# Fitting a helical minibinder to Stl

This site on the bacterial protein Stl poses a mixed chemical problem. One helix offers aromatic and aliphatic side chains beside lysines, while another is rich in acids, so a binder must accommodate greasy surface and both signs of charge. All structures and binding changes here come from computation rather than measurement.

Stl target: MPRPSLSYHEKILRKAIGKNLKRLSEGRRKQKYPQHTNIPTSTLSGYFAERSTINPENTEKLATFFNVSLEKIDPRFSRNMLFLEDSDDEEYSLTVEILDMIEQLNKENKYKAFINTQKLLINQEKTN

Starting 63-residue binder: SPEETERLIREFEAALERLRGNPHLREAAERHFMRMYERTGGNESRAFEKALRFAEMTLEELQ

The two are predicted to dock like this:
Amino acid sequence: MPRPSLSYHEKILRKAIGKNLKRLSEGRRKQKYPQHTNIPTSTLSGYFAERSTINPENTEKLATFFNVSLEKIDPRFSRNMLFLEDSDDEEYSLTVEILDMIEQLNKENKYKAFINTQKLLINQEKTN
Amino acid sequence: SPEETERLIREFEAALERLRGNPHLREAAERHFMRMYERTGGNESRAFEKALRFAEMTLEELQ
């Protein structure tokens, strides 16, 4: 019997959670599959397979296991920086995504990003 | 309307497909949809409309 239809936002949310867990498990911190989290194996499998969303309790367990903030597991917890509250929605998202990408860069590429961003500021000032 | 929402979904999916070669940008558009869904109080049509704009602007900058 086919599964009941899911809303599109639910499908995207499950996808984001599953991708986050796969990325965290594959070795940024040499951490293994989170088998010692007191979360049933079948439940964990569901998150990785993008078959289910996660509840707050299990989000906390996984965030503790991986030593990351909750939004690194479940994007619904992202309230982001308060200093960004005055930005419109697009500017807010762009800033958050740029900061996340910069965080992942190595030192050499962080310097490159720093210089390229400065070039954009200069160009913006020229065009007003 | 359900028809307008379905149209917006198809258009958003098409935009995401055009971002297939840029997985970080595709994921950013998906996260923007989720953020807009939350901020509009679960208004799917408006959330998709905002997400589609974000994806389209991203694609325009890639060109």

## 1. E13->F, R31->K, H32->A

The sequence containing E13->F, R31->K and H32->A is predicted to bind far more loosely than the start, our first working design. Originally, binder E13 touches target Y8, R31 pairs with target E97, and H32 hydrogen-bonds to target S93. The variant has no reliable placement, and no single mutation can be blamed.

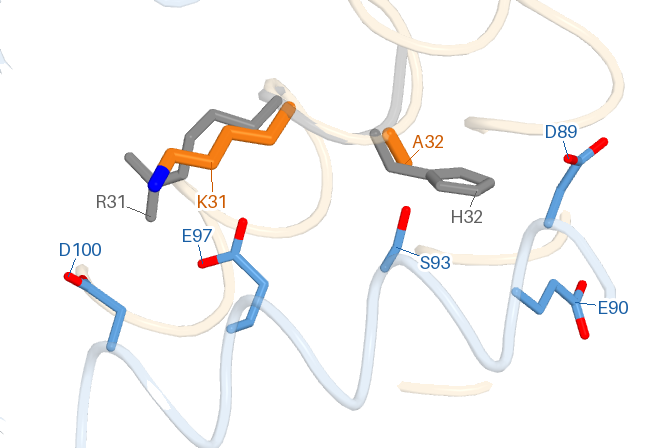
H32->A and R31->K overlaid on the earlier pose near target S93 and E97, with old side chains gray, new ones orange and target residues blue. Only one of the repeated predictions is pictured each time, with dashes for its possible hydrogen bonds; the description keeps to bonds found in a majority of the models.

## 2. I9->V, R35->Y, Y37->M

Swapping in I9->V, R35->Y and Y37->M gives a much weaker predicted binder. Binder I9 and Y37 normally meet target Y8 and H9, while R35 hydrogen-bonds to target S93. Disturbing both target helices may explain the uncertain docking.

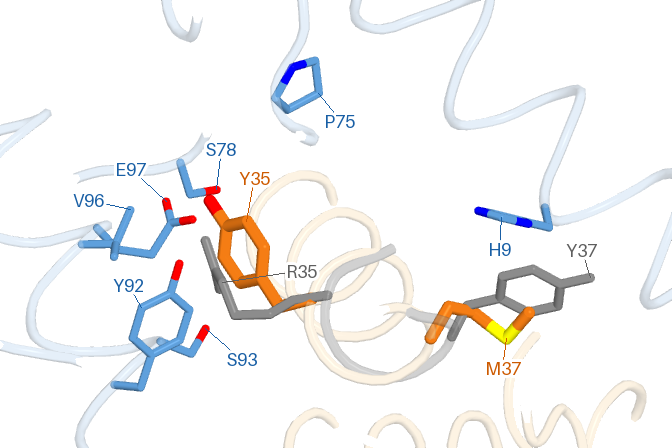
R35->Y and Y37->M with target H9, Y92 and S93.

## 3. E44->A

If you make E44->A, predicted binding drops sharply and the pose becomes unreliable. Binder E44 only grazes target S7, Y8 and H9, so its contacts do not explain the loss.

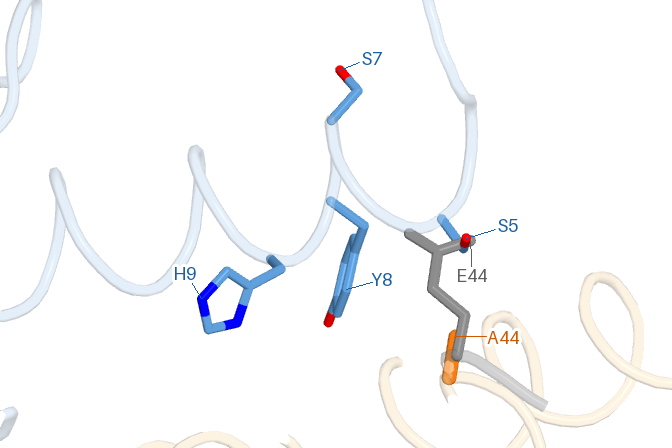
E44->A with target S7, Y8 and H9.

## 4. R39->N

With R39->N, predicted binding is far looser than the working design's. Binder R39 forms a salt bridge with target D89 and leans on target Y92. Short, neutral asparagine probably replaces neither interaction, and no convincing complex emerges.

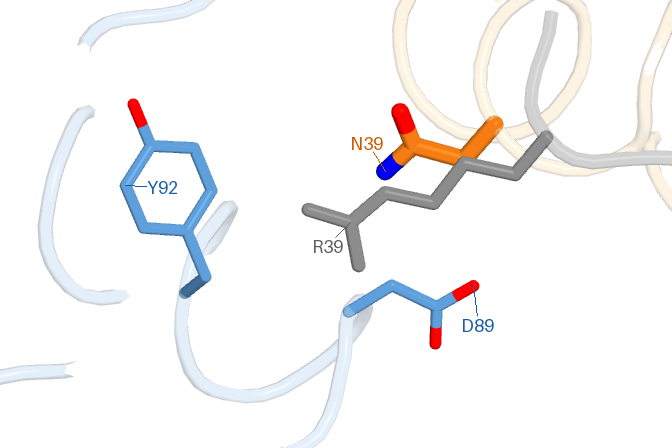
R39->N with target D89 and Y92.

## 5. E27->D, R35->Q, E38->K

Should the binder carry E27->D, R35->Q and E38->K, its computed affinity falls steeply. Binder E27 originally pairs with target K19 and R23, and R35 bonds to target S93. Both become shorter, while binder K38 might repel target R76, though the new geometry is uncertain.

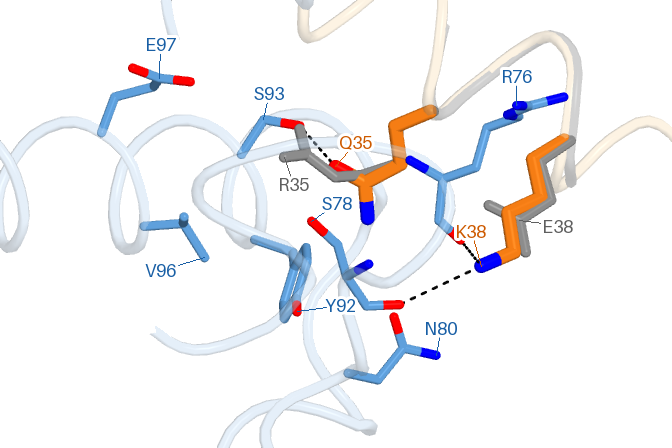
R35->Q and E38->K with target R76, Y92 and S93.

## 6. M36->F

If the binder takes on M36->F, its predicted engagement is impaired, with no dependable pose. Flexible binder M36 lies against target D89, where a rigid ring may fit poorly.

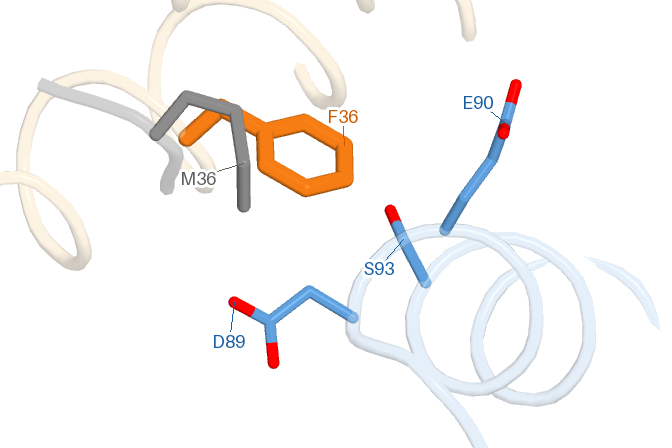
M36->F with target D89, E90 and S93.

## 7. E30->Q, M34->Y, R35->K

The sequence containing E30->Q, M34->Y and R35->K is predicted to bind much more loosely. Binder E30 loses the charge that pairs with target K15, and tyrosine may crowd methionine's niche among target I12, L13 and P75. Without a trustworthy pose, both explanations remain tentative.

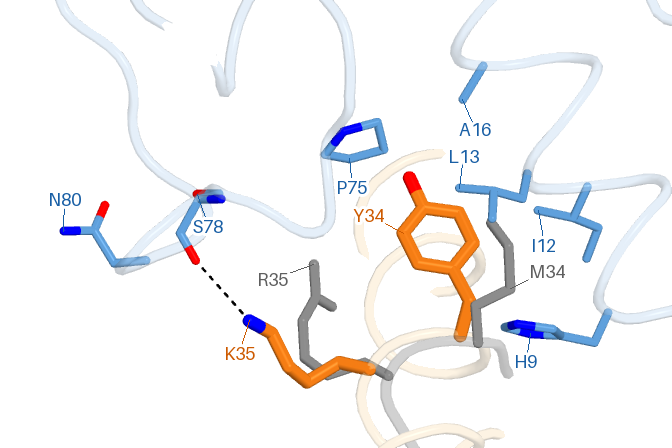
M34->Y and R35->K with target I12, L13 and P75.

## 8. R39->Q, R53->S, F54->L

Swapping in R39->Q, R53->S and F54->L leaves a far weaker predicted binder, with unresolved placement. The arginines' salt bridges to target D89 and E90 are forfeited, as is the ring against target L94. The binder plausibly complements the acidic helix less well.

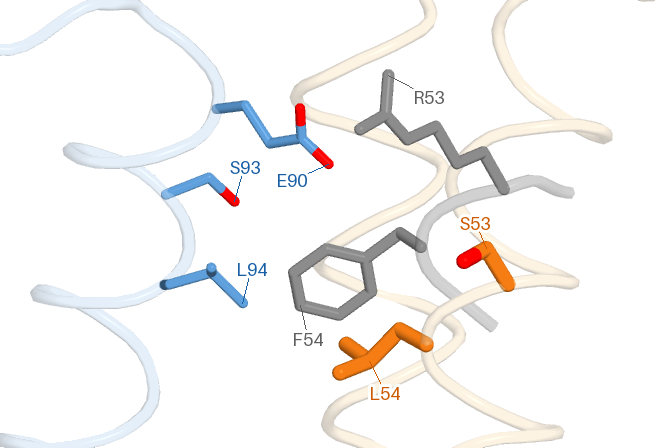
F54->L and R53->S with target E90, S93 and L94.

## 9. I9->Q

If you make I9->Q, predicted binding goes up, and the variant becomes the working design. Both side chains rest against target Y8, so contacts offer no clear explanation. A polar amide may simply suit this spot better.

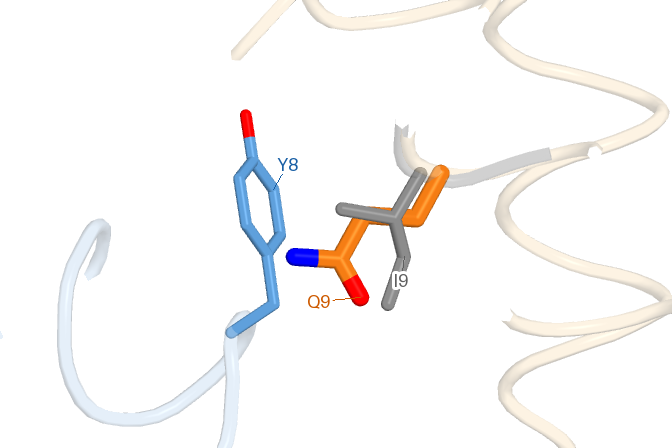
I9->Q with target Y8.

## 10. E27->D, M34->L, T58->I

With E27->D, M34->L and T58->I, predicted binding is looser than the working design's. Binder D27 keeps the salt bridge to target K19 but not R23, and binder L34 retains target I12 and L13 but not P75. Either loss could matter. Binder position 58 makes no lasting contact before or after.

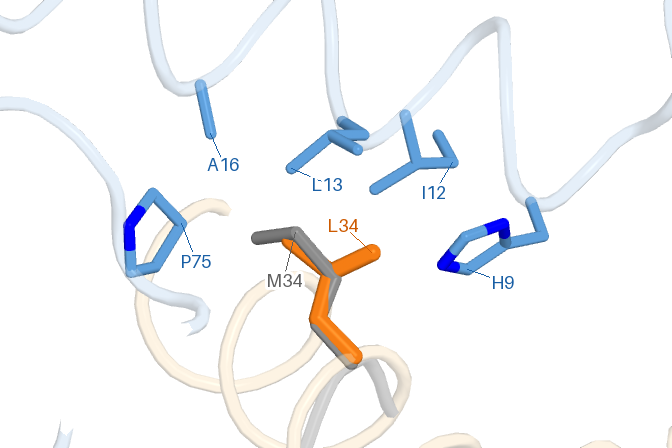
M34->L with target I12, L13 and P75.

## 11. E13->I, E30->K, R31->K

Should the binder carry E13->I, E30->K and R31->K, its expected affinity plunges. Reversing binder E30's charge probably turns attraction to target K15 into repulsion. Contacts with target Y8 and E97 may also suffer, but no pose is secure.

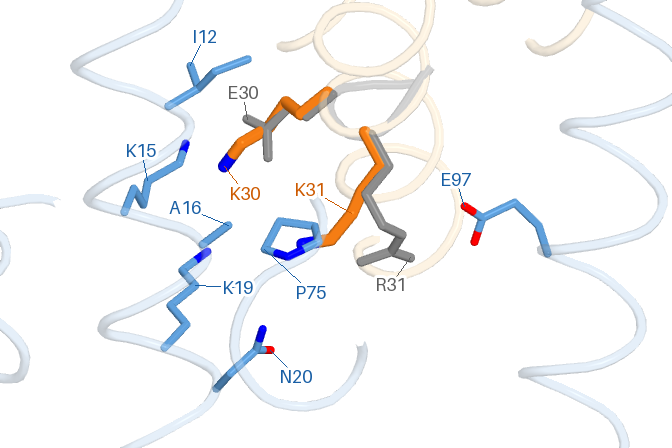
R31->K and E30->K overlaid on the earlier pose near target K15 and E97.

## 12. Y37->F, R39->V, F54->Y

If the binder takes on Y37->F, R39->V and F54->Y, its modelled engagement is severely impaired and its placement doubtful. Valine cannot keep the salt bridge to target D89, echoing variant 4. The altered rings, previously against target H9 and L94, may contribute too.

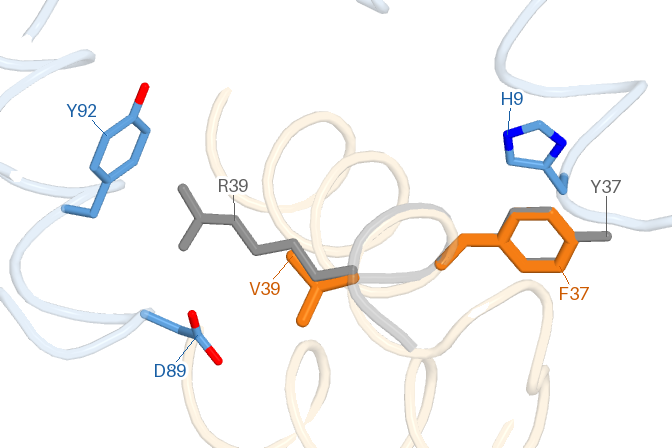
R39->V and Y37->F overlaid on the earlier pose near target H9, D89 and Y92.

## 13. E38->L

The sequence containing E38->L is predicted to bind about as tightly as the working design, and is not kept. Leucine settles against target R76, which glutamate only brushes. Losses elsewhere, including binder E27's salt bridge to target R23, may offset this.

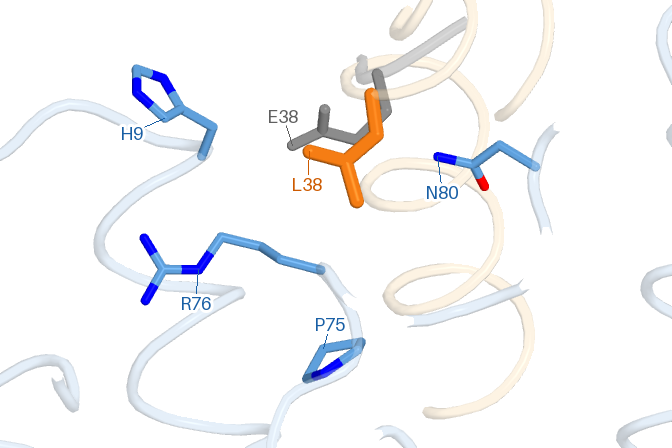
E38->L with target H9 and R76.

## 14. Q9->L, E38->D, R53->A

Swapping in Q9->L, E38->D and R53->A gives a much weaker predicted binder. Binder L9 still meets target Y8, but binder D38 and A53 make no steady contact. Losing binder R53's salt bridge to target E90 is one plausible cause.

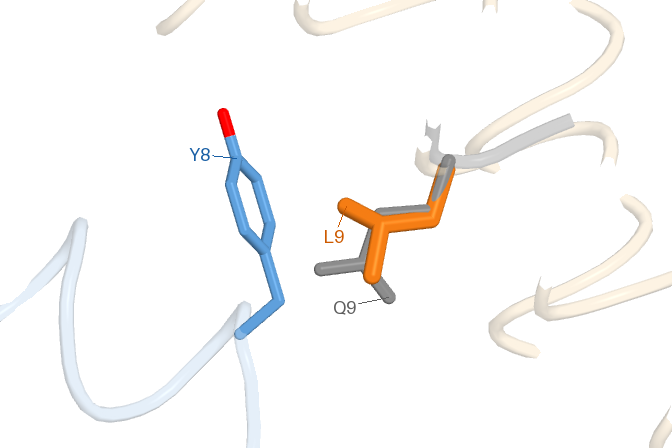
Q9->L with target Y8.

## 15. E11->R, M34->L, E38->L

If you make E11->R, M34->L and E38->L, predicted binding rises, and all three carry forward. Binder L34 keeps methionine's contacts with target I12, L13 and P75, L38 lies against target R76, and binder position 11 stays off the interface. Binder R35 gains a salt bridge to target E97, and R39 reaches target M81. Since E38->L alone is neutral and M34->L also appears in unsuccessful variant 10, the gain may depend on E11->R or on the combination.

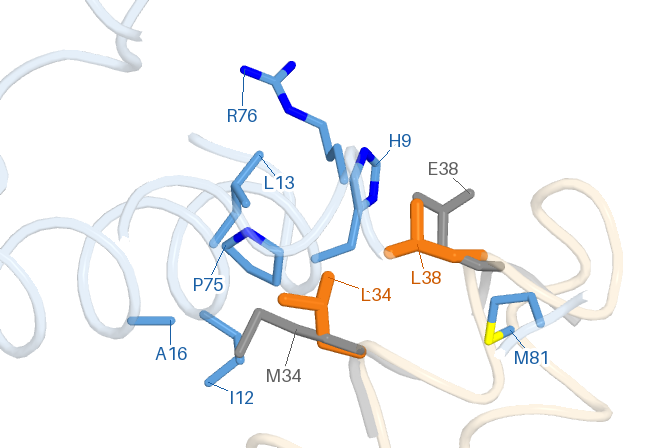
M34->L and E38->L with target I12, L13, P75 and R76.

## 16. L16->A, E27->D, M57->R

With L16->A, E27->D and M57->R, predicted binding is tighter, giving a new working design. Binder D27 pairs with target K15 as well as glutamate's partner, target K19. Binder A16 gives up a glancing touch on target Y8, and binder position 57 remains without steady contact. The extra charge pairing may help, but D27 also occurs in variant 10, so context probably matters.

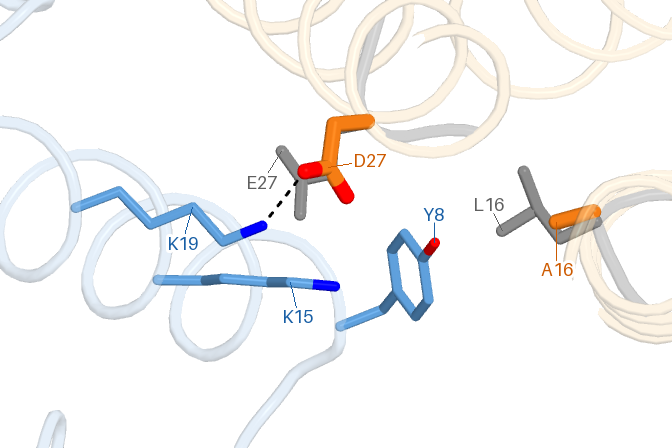
E27->D and L16->A with target Y8, K15 and K19.

## 17. D27->R, H32->S, E44->S

Should the binder carry D27->R, H32->S and E44->S, its computed affinity falls sharply. Binder R27 replaces the lysine salt bridges with a positive charge beside target K19, likely causing repulsion. Binder S32 also lacks histidine's hydrogen bond to target S93, and S44 loses a faint contact with target H9.

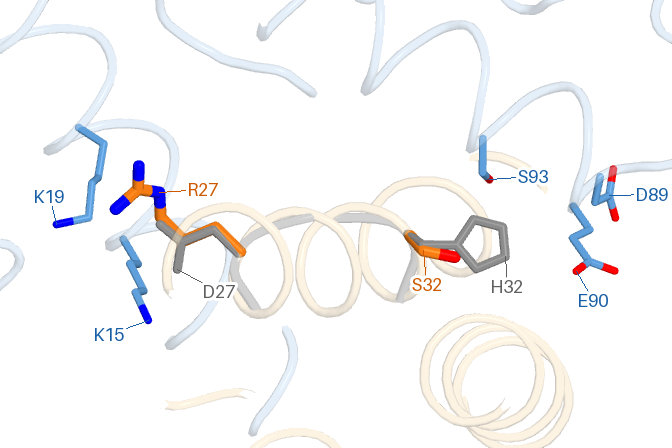
D27->R and H32->S with target K15, K19 and S93.

## 18. F54->L

If the binder takes on F54->L, its predicted engagement is greatly impaired. Leucine still meets target L94 and even adds a backbone hydrogen bond to target E90. However, binder L38 loses target M81, and binder R39 loses its hold on target L84. The ring may help position the wider interface.

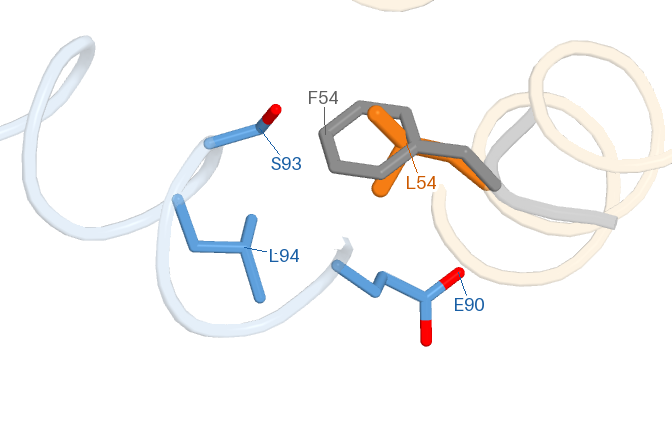
F54->L with target E90, S93 and L94.

## What Stl asks of a binder

The best design is variant 16, predicted to bind far better than the start. It carries I9->Q, E11->R, L16->A, E27->D, M34->L, E38->L and M57->R.

Final binder: SPEETERLQRRFEAAAERLRGNPHLRDAAERHFLRMYLRTGGNESRAFEKALRFAERTLEELQ

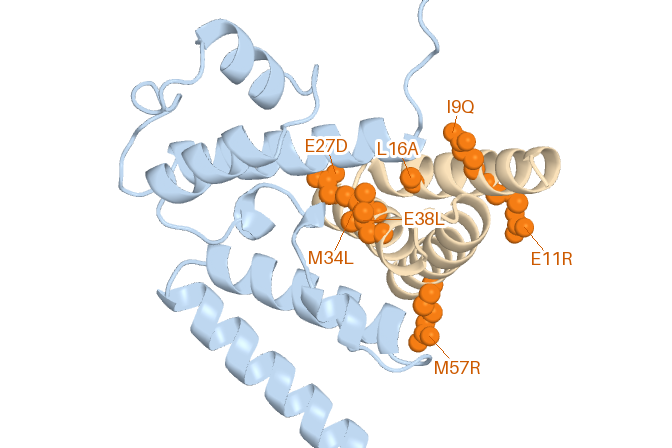
The final complex, with Stl pale blue, the binder pale orange and mutated side chains as orange spheres.

The predictions favor a binder whose second helix matches each patch in turn. Acids at binder positions 27 and 30 face the target's lysines, while binder R31, R35 and R39 pair with target E97 or D89, joined by K50 from the binder's third helix. Aliphatic side chains at binder 34 and 38 cover target I12, L13, P75, R76 and M81. Hydrogen bonds link binder H32 and R35 to target S93, and binder R39 to the backbone of target M81 and L84.

Around this core, the models favor binder aromatics at 12, 33, 37 and 48 against target Y8 and H9, and glutamine over isoleucine at binder 9. Single mutations argue for retaining binder M36, R39, E44 and F54, even where their contacts look modest. Combined mutations suggest, less directly, avoiding positive charge at binder 27 and 30, a bulky ring at 34, and replacement of binder H32 or R35.